The starting design is a 94-residue helical minibinder, modelled with its first three helices against an archaeal PIN domain-containing protein.

Starting design: SRALERLGEKSASSLEGFKRQMQLLAAGARGGEESRDFFRFLRKLADSEEDYREVIRLAAEALREAIEEARARGEERLARAFEEYLRIAEEMLQ

Target: METSYKVVLDTNFIMIPFQFGVDIKAELDRILGFRYELCIPESVLKELEGISKEKSKSGRAARASLEMKKDLTVIPGNGNADDALLALASKDTIICTNDKVLKEKIKRKGAPLIYLRQKKYLALD

Predicted structure:
């Protein structure tokens, strides 16, 4: 029986390749070294879709990020994006976020997380 | 171990799959800090100190094999990357 470890992206994380030029898939492959399933909660997808309607740099990044949707698994989530991400944080699921408040809450659960270091590298915490 | 189960091993043997994963991580690491980050991550996956220590021992054994293989192929730079990772694994066992 084989199971995939889940890696779950927040809204801003999925836009990193288009905002900072960091290939998050390549970085995830490098720092994890194992097979994983790349996921987003439904509430994150909705938030991204909302941003994609804006005439801004963020809107363009969101539209470009939505083209990656076919390579992502959309998973159910309760409440708003932050609540859904925090609820998913566990030994079986890594949350990718740079949000300081969310990172602290995940750390308090004793769950792992991934963040962008120096706008260049992904790091495990 | 529970930590290995959470990583979702693909090989016919959990040990062989884990060995390959450790070798890939060590070859791609940007230095000792990333090695420490990974071992701390494994601690969060482990259900007990015994589970954690078993996983680290398996990592060390995989790295020792990788060092021998790399040196047999004349890949000294790769062997040194594996040795740095091994040193950190051994440090975590103390």
């Amino acid at each position: 029986m084989e199971t995939s470890y889940k890696v779950v992206l927040d809204t801003n994380f999925i836009m990193i390749p288009f905002q900072f030029g960091v290939d998050i898939k390549a970085e995830l492959d490098r720092i994890l070294g194992f097979r994983y399933e790349l996921c987003i909660p439904e509430s994150v997808l909705k938030e991204l879709e909302g941003i994609s309607k804006e005439k801004s740099k963020s809107g363009r990044a969101a539209r470009a990020s939505l083209e990656m949707k076919k390579d992502l698994t959309v998973i159910p989530g309760n409440g708003n994006a932050d609540d859904a991400l925090l609820a998913l944080a566990s030994k079986d699921t890594i949350i990718c976020t740079n949000d300081k408040v969310l990172k602290e809450k995940i750390k308090r659960k004793g769950a792992p997380l991934i963040y962008l270091r120096q706008k260049k590298y992904l790091a495990l915490d | 171990s529970r930590a290995l189960e959470r990583l979702g091993e693909k090989s016919a043997s959990s040990l062989e799959g884990f060995k390959r994963q450790m070798q890939l991580l060590a070859a791609g690491a940007r230095g000792g800090e990333e090695s420490r980050d990974f071992f701390r991550f494994l601690r969060k996956l482990a259900d007990s100190e015994e589970d954690y220590r078993e996983v680290i021992r398996l990592a060390a054994e995989a790295l020792r094999e990788a060092i021998e293989e790399a040196r047999a192929r004349g890949e000294e730079r790769l062997a040194r990357a594996f040795e740095e990772y091994l040193r950190i694994a051994e440090e975590m066992l103390q």

The binder's Phe41 sits in a hydrophobic patch formed by the target's Tyr5, Phe34, Ile94, Pro112 and Leu124, and binder Leu7, Leu25 and Leu45 extend the packing. Around them, binder Arg6, Glu34 and Asp37 form salt bridges with target Asp92, Arg30 and Arg117, respectively. All structures and binding outcomes here are computational predictions, not experimental measurements.

Every swap is in the binder. Each mutant is built on and compared with the current lead, initially the starting design, and its swaps carry forward only if it is favored.

Q: Binder Arg6 pairs with target Asp92, and binder Leu25 rests on target residues 31 to 33. Binder Arg30 pairs with target Glu27, while binder Ala46 hydrogen-bonds through its backbone to target Lys91. What does Arg6His + Leu25Val + Arg30Ser + Ala46Gly do?

A: The calculation strongly disfavors it and finds no reliable binding position. Removing salt bridges while trimming hydrophobic surface probably costs too much, though no single swap can be blamed.

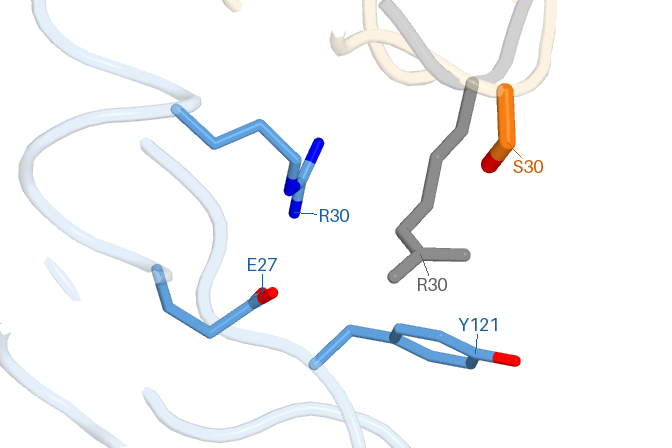
Arg30Ser, with the old side chain gray, the new one orange, and target Glu27, Arg30 and Tyr121 blue. Each close-up shows one of several predicted models, with close polar atoms joined by dashes; the text follows the consensus of the predictions, so the two can differ.

Q: Binder Gly17, in helix 2, has no consistent partner on the target. How does Gly17Glu fare?

A: It is heavily disfavored, and the binder's placement becomes uncertain. Glycine has no steady contact to lose, so the contacts do not explain this.

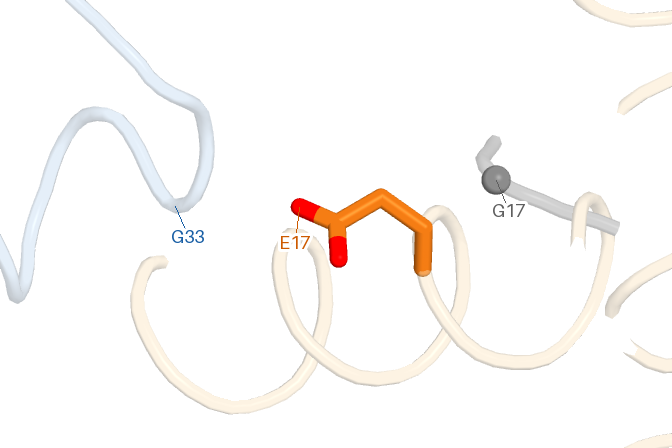
Gly17Glu on the earlier pose, with target Gly33.

Q: Binder Leu7, in helix 1, lies against target Phe34. What about Leu7Glu?

A: This mutant is disfavored, with no dependable pose. A carboxylate likely pays for shedding water beside an aromatic ring that offers it no opposite charge.

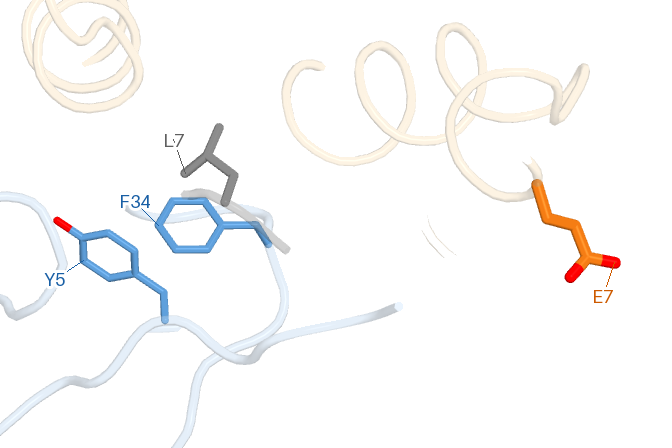
Leu7Glu on the earlier pose, with target Tyr5 and Phe34.

Q: Besides pairing with target Glu27, the binder's loop residue Arg30 touches target Tyr121 and the like-charged target Arg30. What follows from Arg30Trp?

A: The calculation disfavors it by a wide margin and cannot settle on a complex. The salt bridge may outweigh any relief from repulsion, or the rigid indole may not fit.

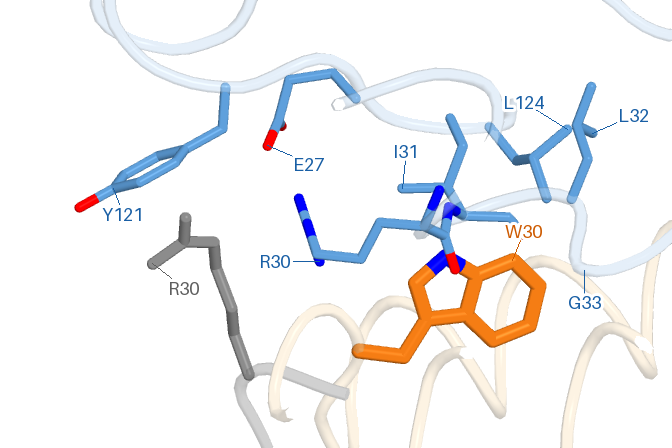
Arg30Trp on the earlier pose, with target Glu27, Arg30, Tyr121 and Leu124.

Q: Binder Leu24 grazes target Gly33, binder Glu34 pairs with target Arg30, and binder Lys44 meets target Pro112 and the Asp125 backbone. How does Leu24Phe + Glu34Asp + Lys44Leu compare?

A: It is strongly disfavored and docks in no convincing way. Aspartate has a shorter reach than glutamate and leucine's side chain cannot hydrogen-bond, so lost polar contacts are a plausible cause.

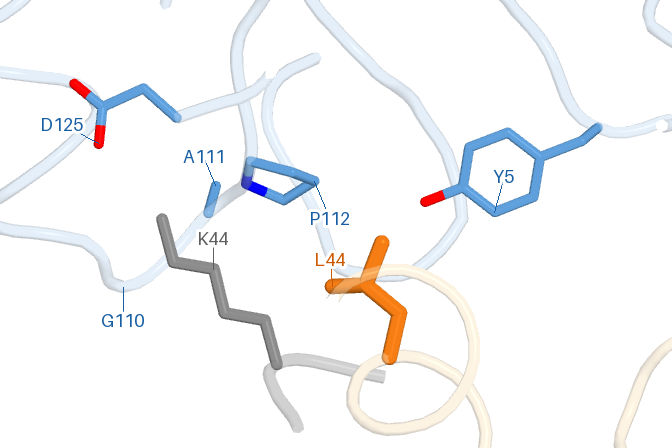
Lys44Leu on the earlier pose, with target Tyr5, Pro112 and Asp125.

Q: Binder Gln21, in helix 2, leans on target Gly33. What happens with Gln21Ser?

A: The calculation favors it, making it the current lead. Ser21 hydrogen-bonds to the backbone of target Gly33. Glycine leaves its backbone accessible, which probably suits a short hydroxyl side chain.

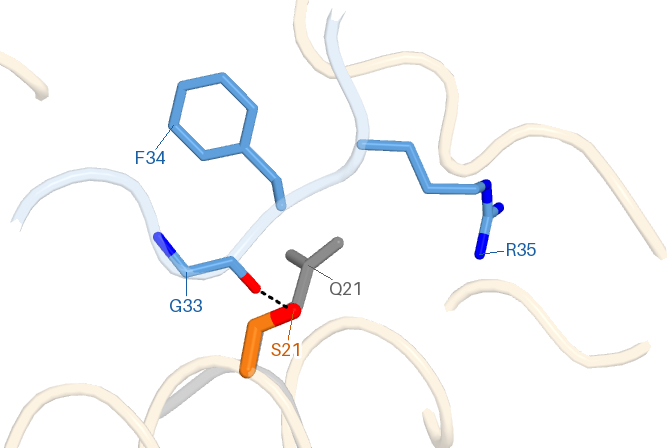
Gln21Ser with target Gly33, Phe34 and Arg35.

Q: Binder Arg6 and Leu7 contact target Asp92 and Phe34, respectively. In binder helix 3, Phe38 skims the hydrophobic patch and Phe41 fills it. What comes of Arg6His + Leu7Ile + Phe38Trp + Phe41Pro?

A: The combination is heavily disfavored, leaving the docking unresolved. Proline is a natural suspect, since it removes the central ring and tends to break helices, but its effect is not isolated.

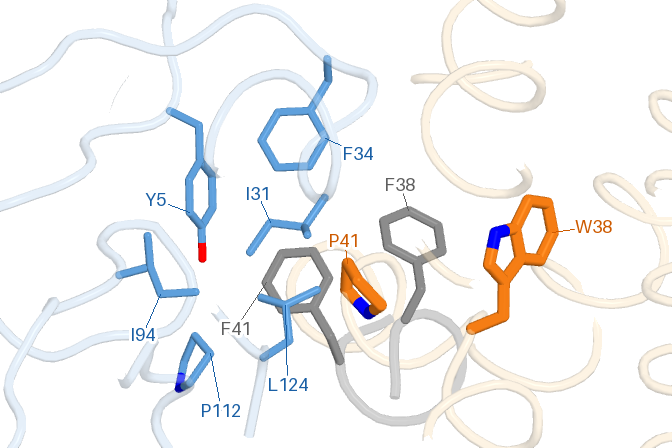
Phe41Pro and Phe38Trp on the earlier pose, with target Tyr5, Ile31, Phe34, Ile94, Pro112 and Leu124.

Q: With binder Ser21 in place, Gly17 still lacks a steady partner. What does Gly17Glu do here?

A: It is disfavored. Glu17 forms a salt bridge with target Arg35, but packing shifts elsewhere, with binder Phe41 trading target Tyr5 for Leu32. The rearrangement may cost more than the charge pair returns.

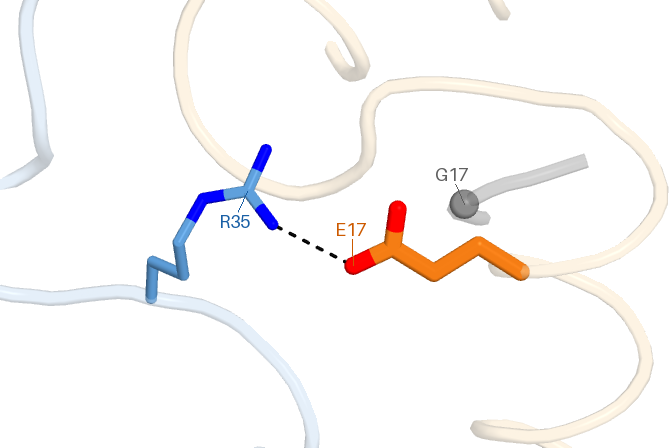
Gly17Glu with target Arg35.

Q: Binder Leu7 touches target Phe34, and binder Ser21 bonds to the target's Gly33 backbone. How about Leu7Arg + Ser21Asp?

A: Strongly disfavored, this mutant has no trustworthy pose. Charge at binder position 7 again seems a poor match for an aromatic neighbor, and aspartate cannot donate a hydrogen bond as serine can. Either could be responsible.

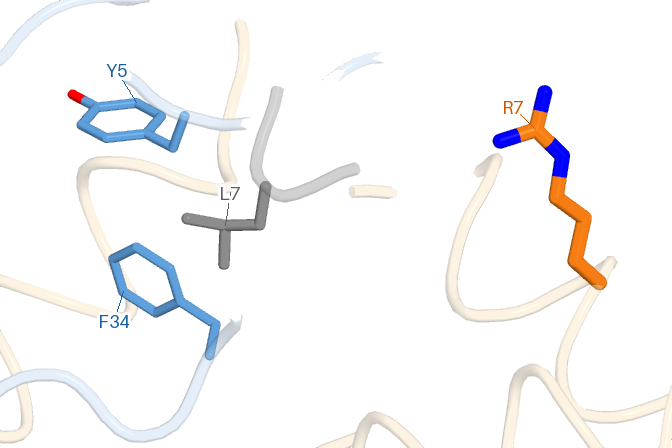
Leu7Arg on the earlier pose, with target Tyr5 and Phe34.

Q: Neither binder Ala3, in helix 1, nor binder Ser35, in helix 3, keeps contact with the target. What is the effect of Ala3Leu + Ser35Ala?

A: The pair is favored and joins the current lead. Leu3 brushes target Tyr5, which gains binder Arg6 as a partner and loses binder Phe41. Ala35 stays off the target but may steady its helix, as alanine suits helices better than serine. Their contributions cannot be separated here.

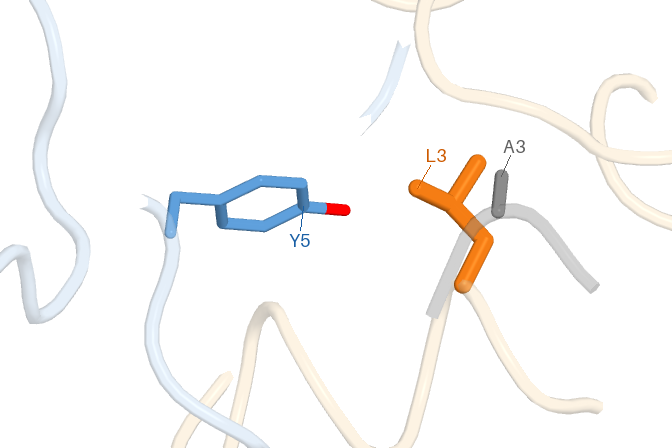
Ala3Leu with target Tyr5.

Q: Binder Lys10, in a loop, rests on target Phe34 and Arg35, while binder Gly17, Leu24 and Ala59 have no steady partners. Where does Lys10Arg + Gly17Glu + Leu24His + Ala59Lys land?

A: Favored by the calculation, it becomes the current lead. Glu17 lies along target Arg35, pairing with its charge and hydrogen-bonding to its backbone, and His24 rests on target Arg30. Arg10 and Lys59 make no lasting contact. Since Gly17Glu alone is disfavored in earlier leads, its value appears to depend on context. Perhaps withdrawing binder position 10 frees target Arg35 for it.

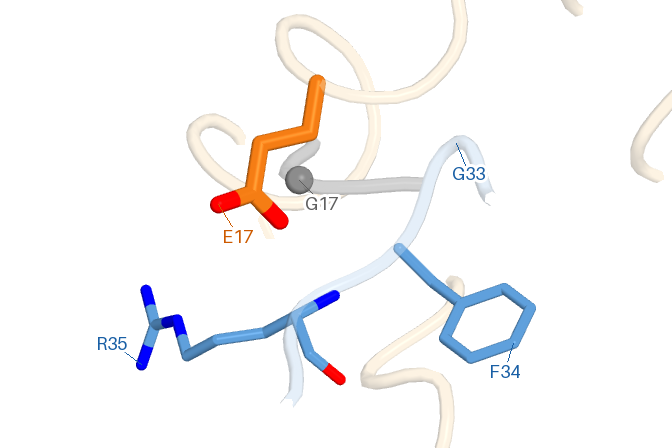
Gly17Glu, with the old binder overlaid on the new pose, beside target Gly33, Phe34 and Arg35.

Q: Target Arg30 now touches binder Leu25 and pairs with binder Glu34, while binder Glu5 has no regular contact. What does Glu5Leu + Leu25Tyr + Glu34His bring?

A: The calculation strongly disfavors it. Leu5 remains unengaged, Tyr25 hardly reaches target Arg30, and His34 lies on target Ile31 with no salt bridge. Loosening the hold on that arginine is a likely cause.

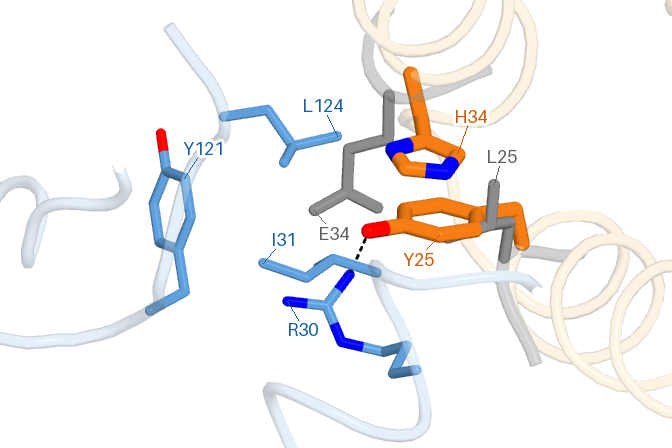
Glu34His and Leu25Tyr with target Arg30, Ile31, Tyr121 and Leu124.

Q: Binder Leu25 sits against target Arg30, and binder Lys44 lies over target Pro112 and pairs with target Asp125. How does Leu25Pro + Lys44Glu do?

A: It is heavily disfavored, and no clear complex emerges. Proline may distort helix 2, while glutamate would face the negative charge of target Asp125.

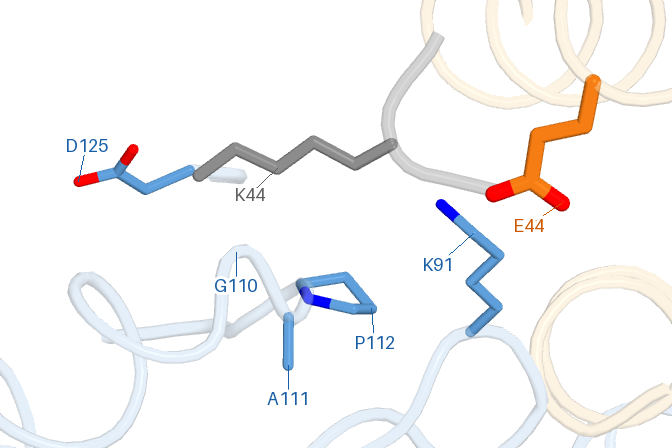
Lys44Glu on the earlier pose, with target Lys91, Pro112 and Asp125.

Q: Binder Leu3 makes light contact with target Tyr5. What results from Leu3Glu?

A: The swap is disfavored by a large margin. Glu3 holds no contact, binder Arg6 loses its backbone bond to target Ser4, and binder Phe38 leaves target Phe34. Leucine here may help seat the binder more than its light touch suggests.

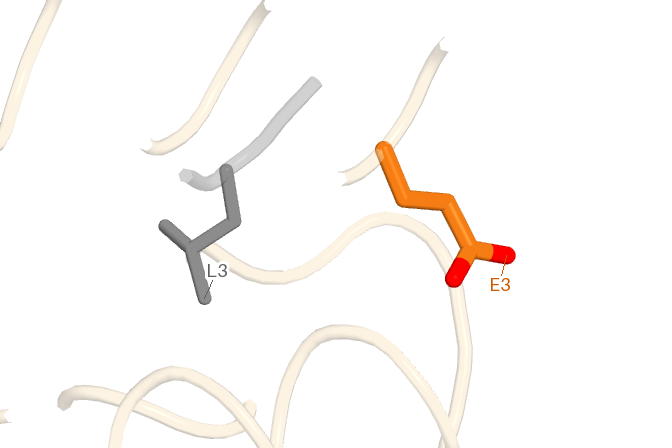
Leu3Glu, with the old binder overlaid on the new pose and no target residue close enough to draw.

Q: Binder Arg6 engages the target's Ser4 backbone, Tyr5 and Asp92. Binder Ser21 now bonds to the backbone of target Arg30, the residue that binder His24 rests on. What about Arg6Tyr + Ser21Leu + His24Trp?

A: It comes out strongly disfavored. Tyr6 bonds to the target's Thr3 backbone and packs broadly, Trp24 stays on target Arg30, and Leu21 only skims the surface. The new packing apparently cannot replace arginine's salt bridge and serine's hydrogen bond.

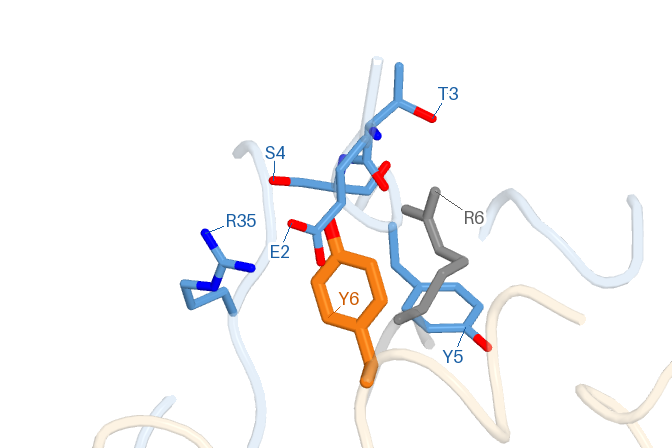
Arg6Tyr, with the old binder overlaid on the new pose, beside target Thr3, Ser4, Tyr5 and Arg35.

Q: Binder Glu17 holds target Arg35, and binder Phe41 covers target Ile94, Pro112, Leu124 and Asp125. How is Glu17Tyr + Phe41His judged?

A: The calculation heavily disfavors it and cannot place the binder reliably. Losing the charge pair and putting a smaller, polar ring on the hydrophobic patch could both contribute.

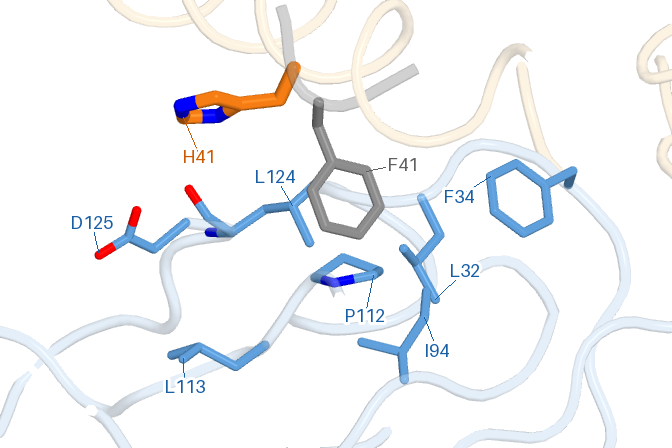
Phe41His with target Phe34, Ile94, Pro112, Leu124 and Asp125.

Q: Starting from those same Glu17 and Phe41 contacts, with binder Glu5 still unpartnered, what does Glu5Asp + Glu17Leu + Phe41Trp do?

A: This mutant is strongly disfavored too. Asp5 stays clear of the target, and Trp41 keeps the patch while adding a hydrogen bond to the target's Asp125 backbone. Leu17 touches target Phe34 and Arg35 but makes no polar bonds. That loss, or strain from the larger ring, may explain the result.

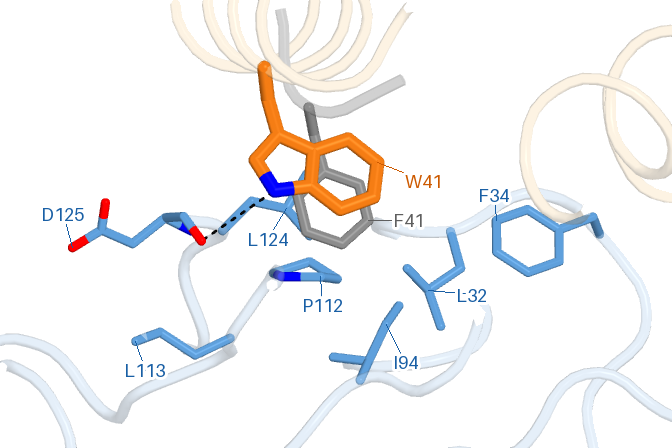
Phe41Trp with target Phe34, Ile94, Pro112, Leu124 and Asp125.

Q: The binder's Ala29 (in a loop), Gly32 (helix 3) and Tyr85 (helix 5) all lack steady target contacts. What happens with Ala29Pro + Gly32Ala + Tyr85Phe?

A: The calculation favors it, and it takes over as the current lead. The new residues also stay off the target, so contacts offer no explanation. Proline and alanine may stiffen the approach to helix 3.

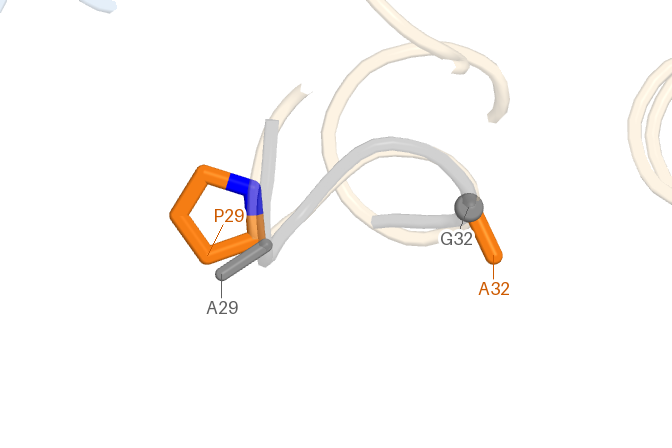
Ala29Pro and Gly32Ala, with no target residue close enough to draw.

That mutant is the best design overall, strongly favored over the start and with a confidently predicted interface. It carries Ala3Leu + Lys10Arg + Gly17Glu + Gln21Ser + Leu24His + Ala29Pro + Gly32Ala + Ser35Ala + Ala59Lys + Tyr85Phe.

Final design: SRLLERLGERSASSLEEFKRSMQHLAAGPRGAEEARDFFRFLRKLADSEEDYREVIRLKAEALREAIEEARARGEERLARAFEEFLRIAEEMLQ

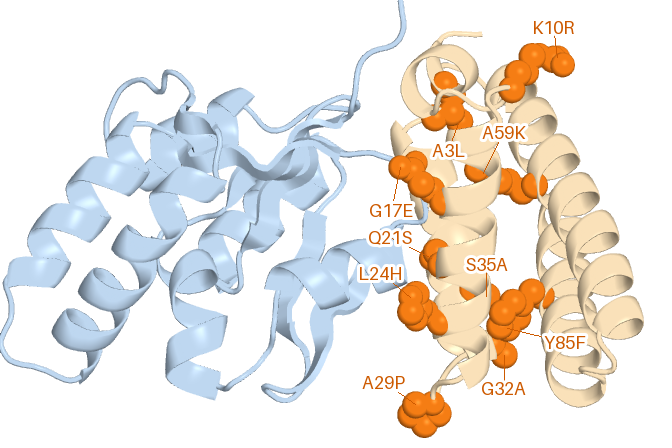
The final complex, with the target pale blue, the binder pale orange, and side chains that differ from the start as orange spheres.

Against this target, the predictions favor a hydrophobic center: binder Leu7, Phe38, Phe41 and Leu45 covering target Tyr5, Leu32, Phe34, Ile94, Pro112 and Leu124. Around it they favor matched charges, with binder Arg6 facing target Asp92, binder Glu34 facing target Arg30, and binder Lys44 facing target Asp125. Along binder helix 2, they favor a small hydrogen-bonding residue at 21 and, in the company of other swaps, glutamate at 17 reaching the target's Arg35 backbone, with binder His24 and Leu25 against target Arg30.

The predictions argue against charge at binder position 7, glutamate at 3 and tryptophan at 30. On the less direct evidence of combined swaps, they also disfavor proline within the contacting helices, replacing binder Phe41, and trading salt bridges or backbone hydrogen bonds for extra bulk.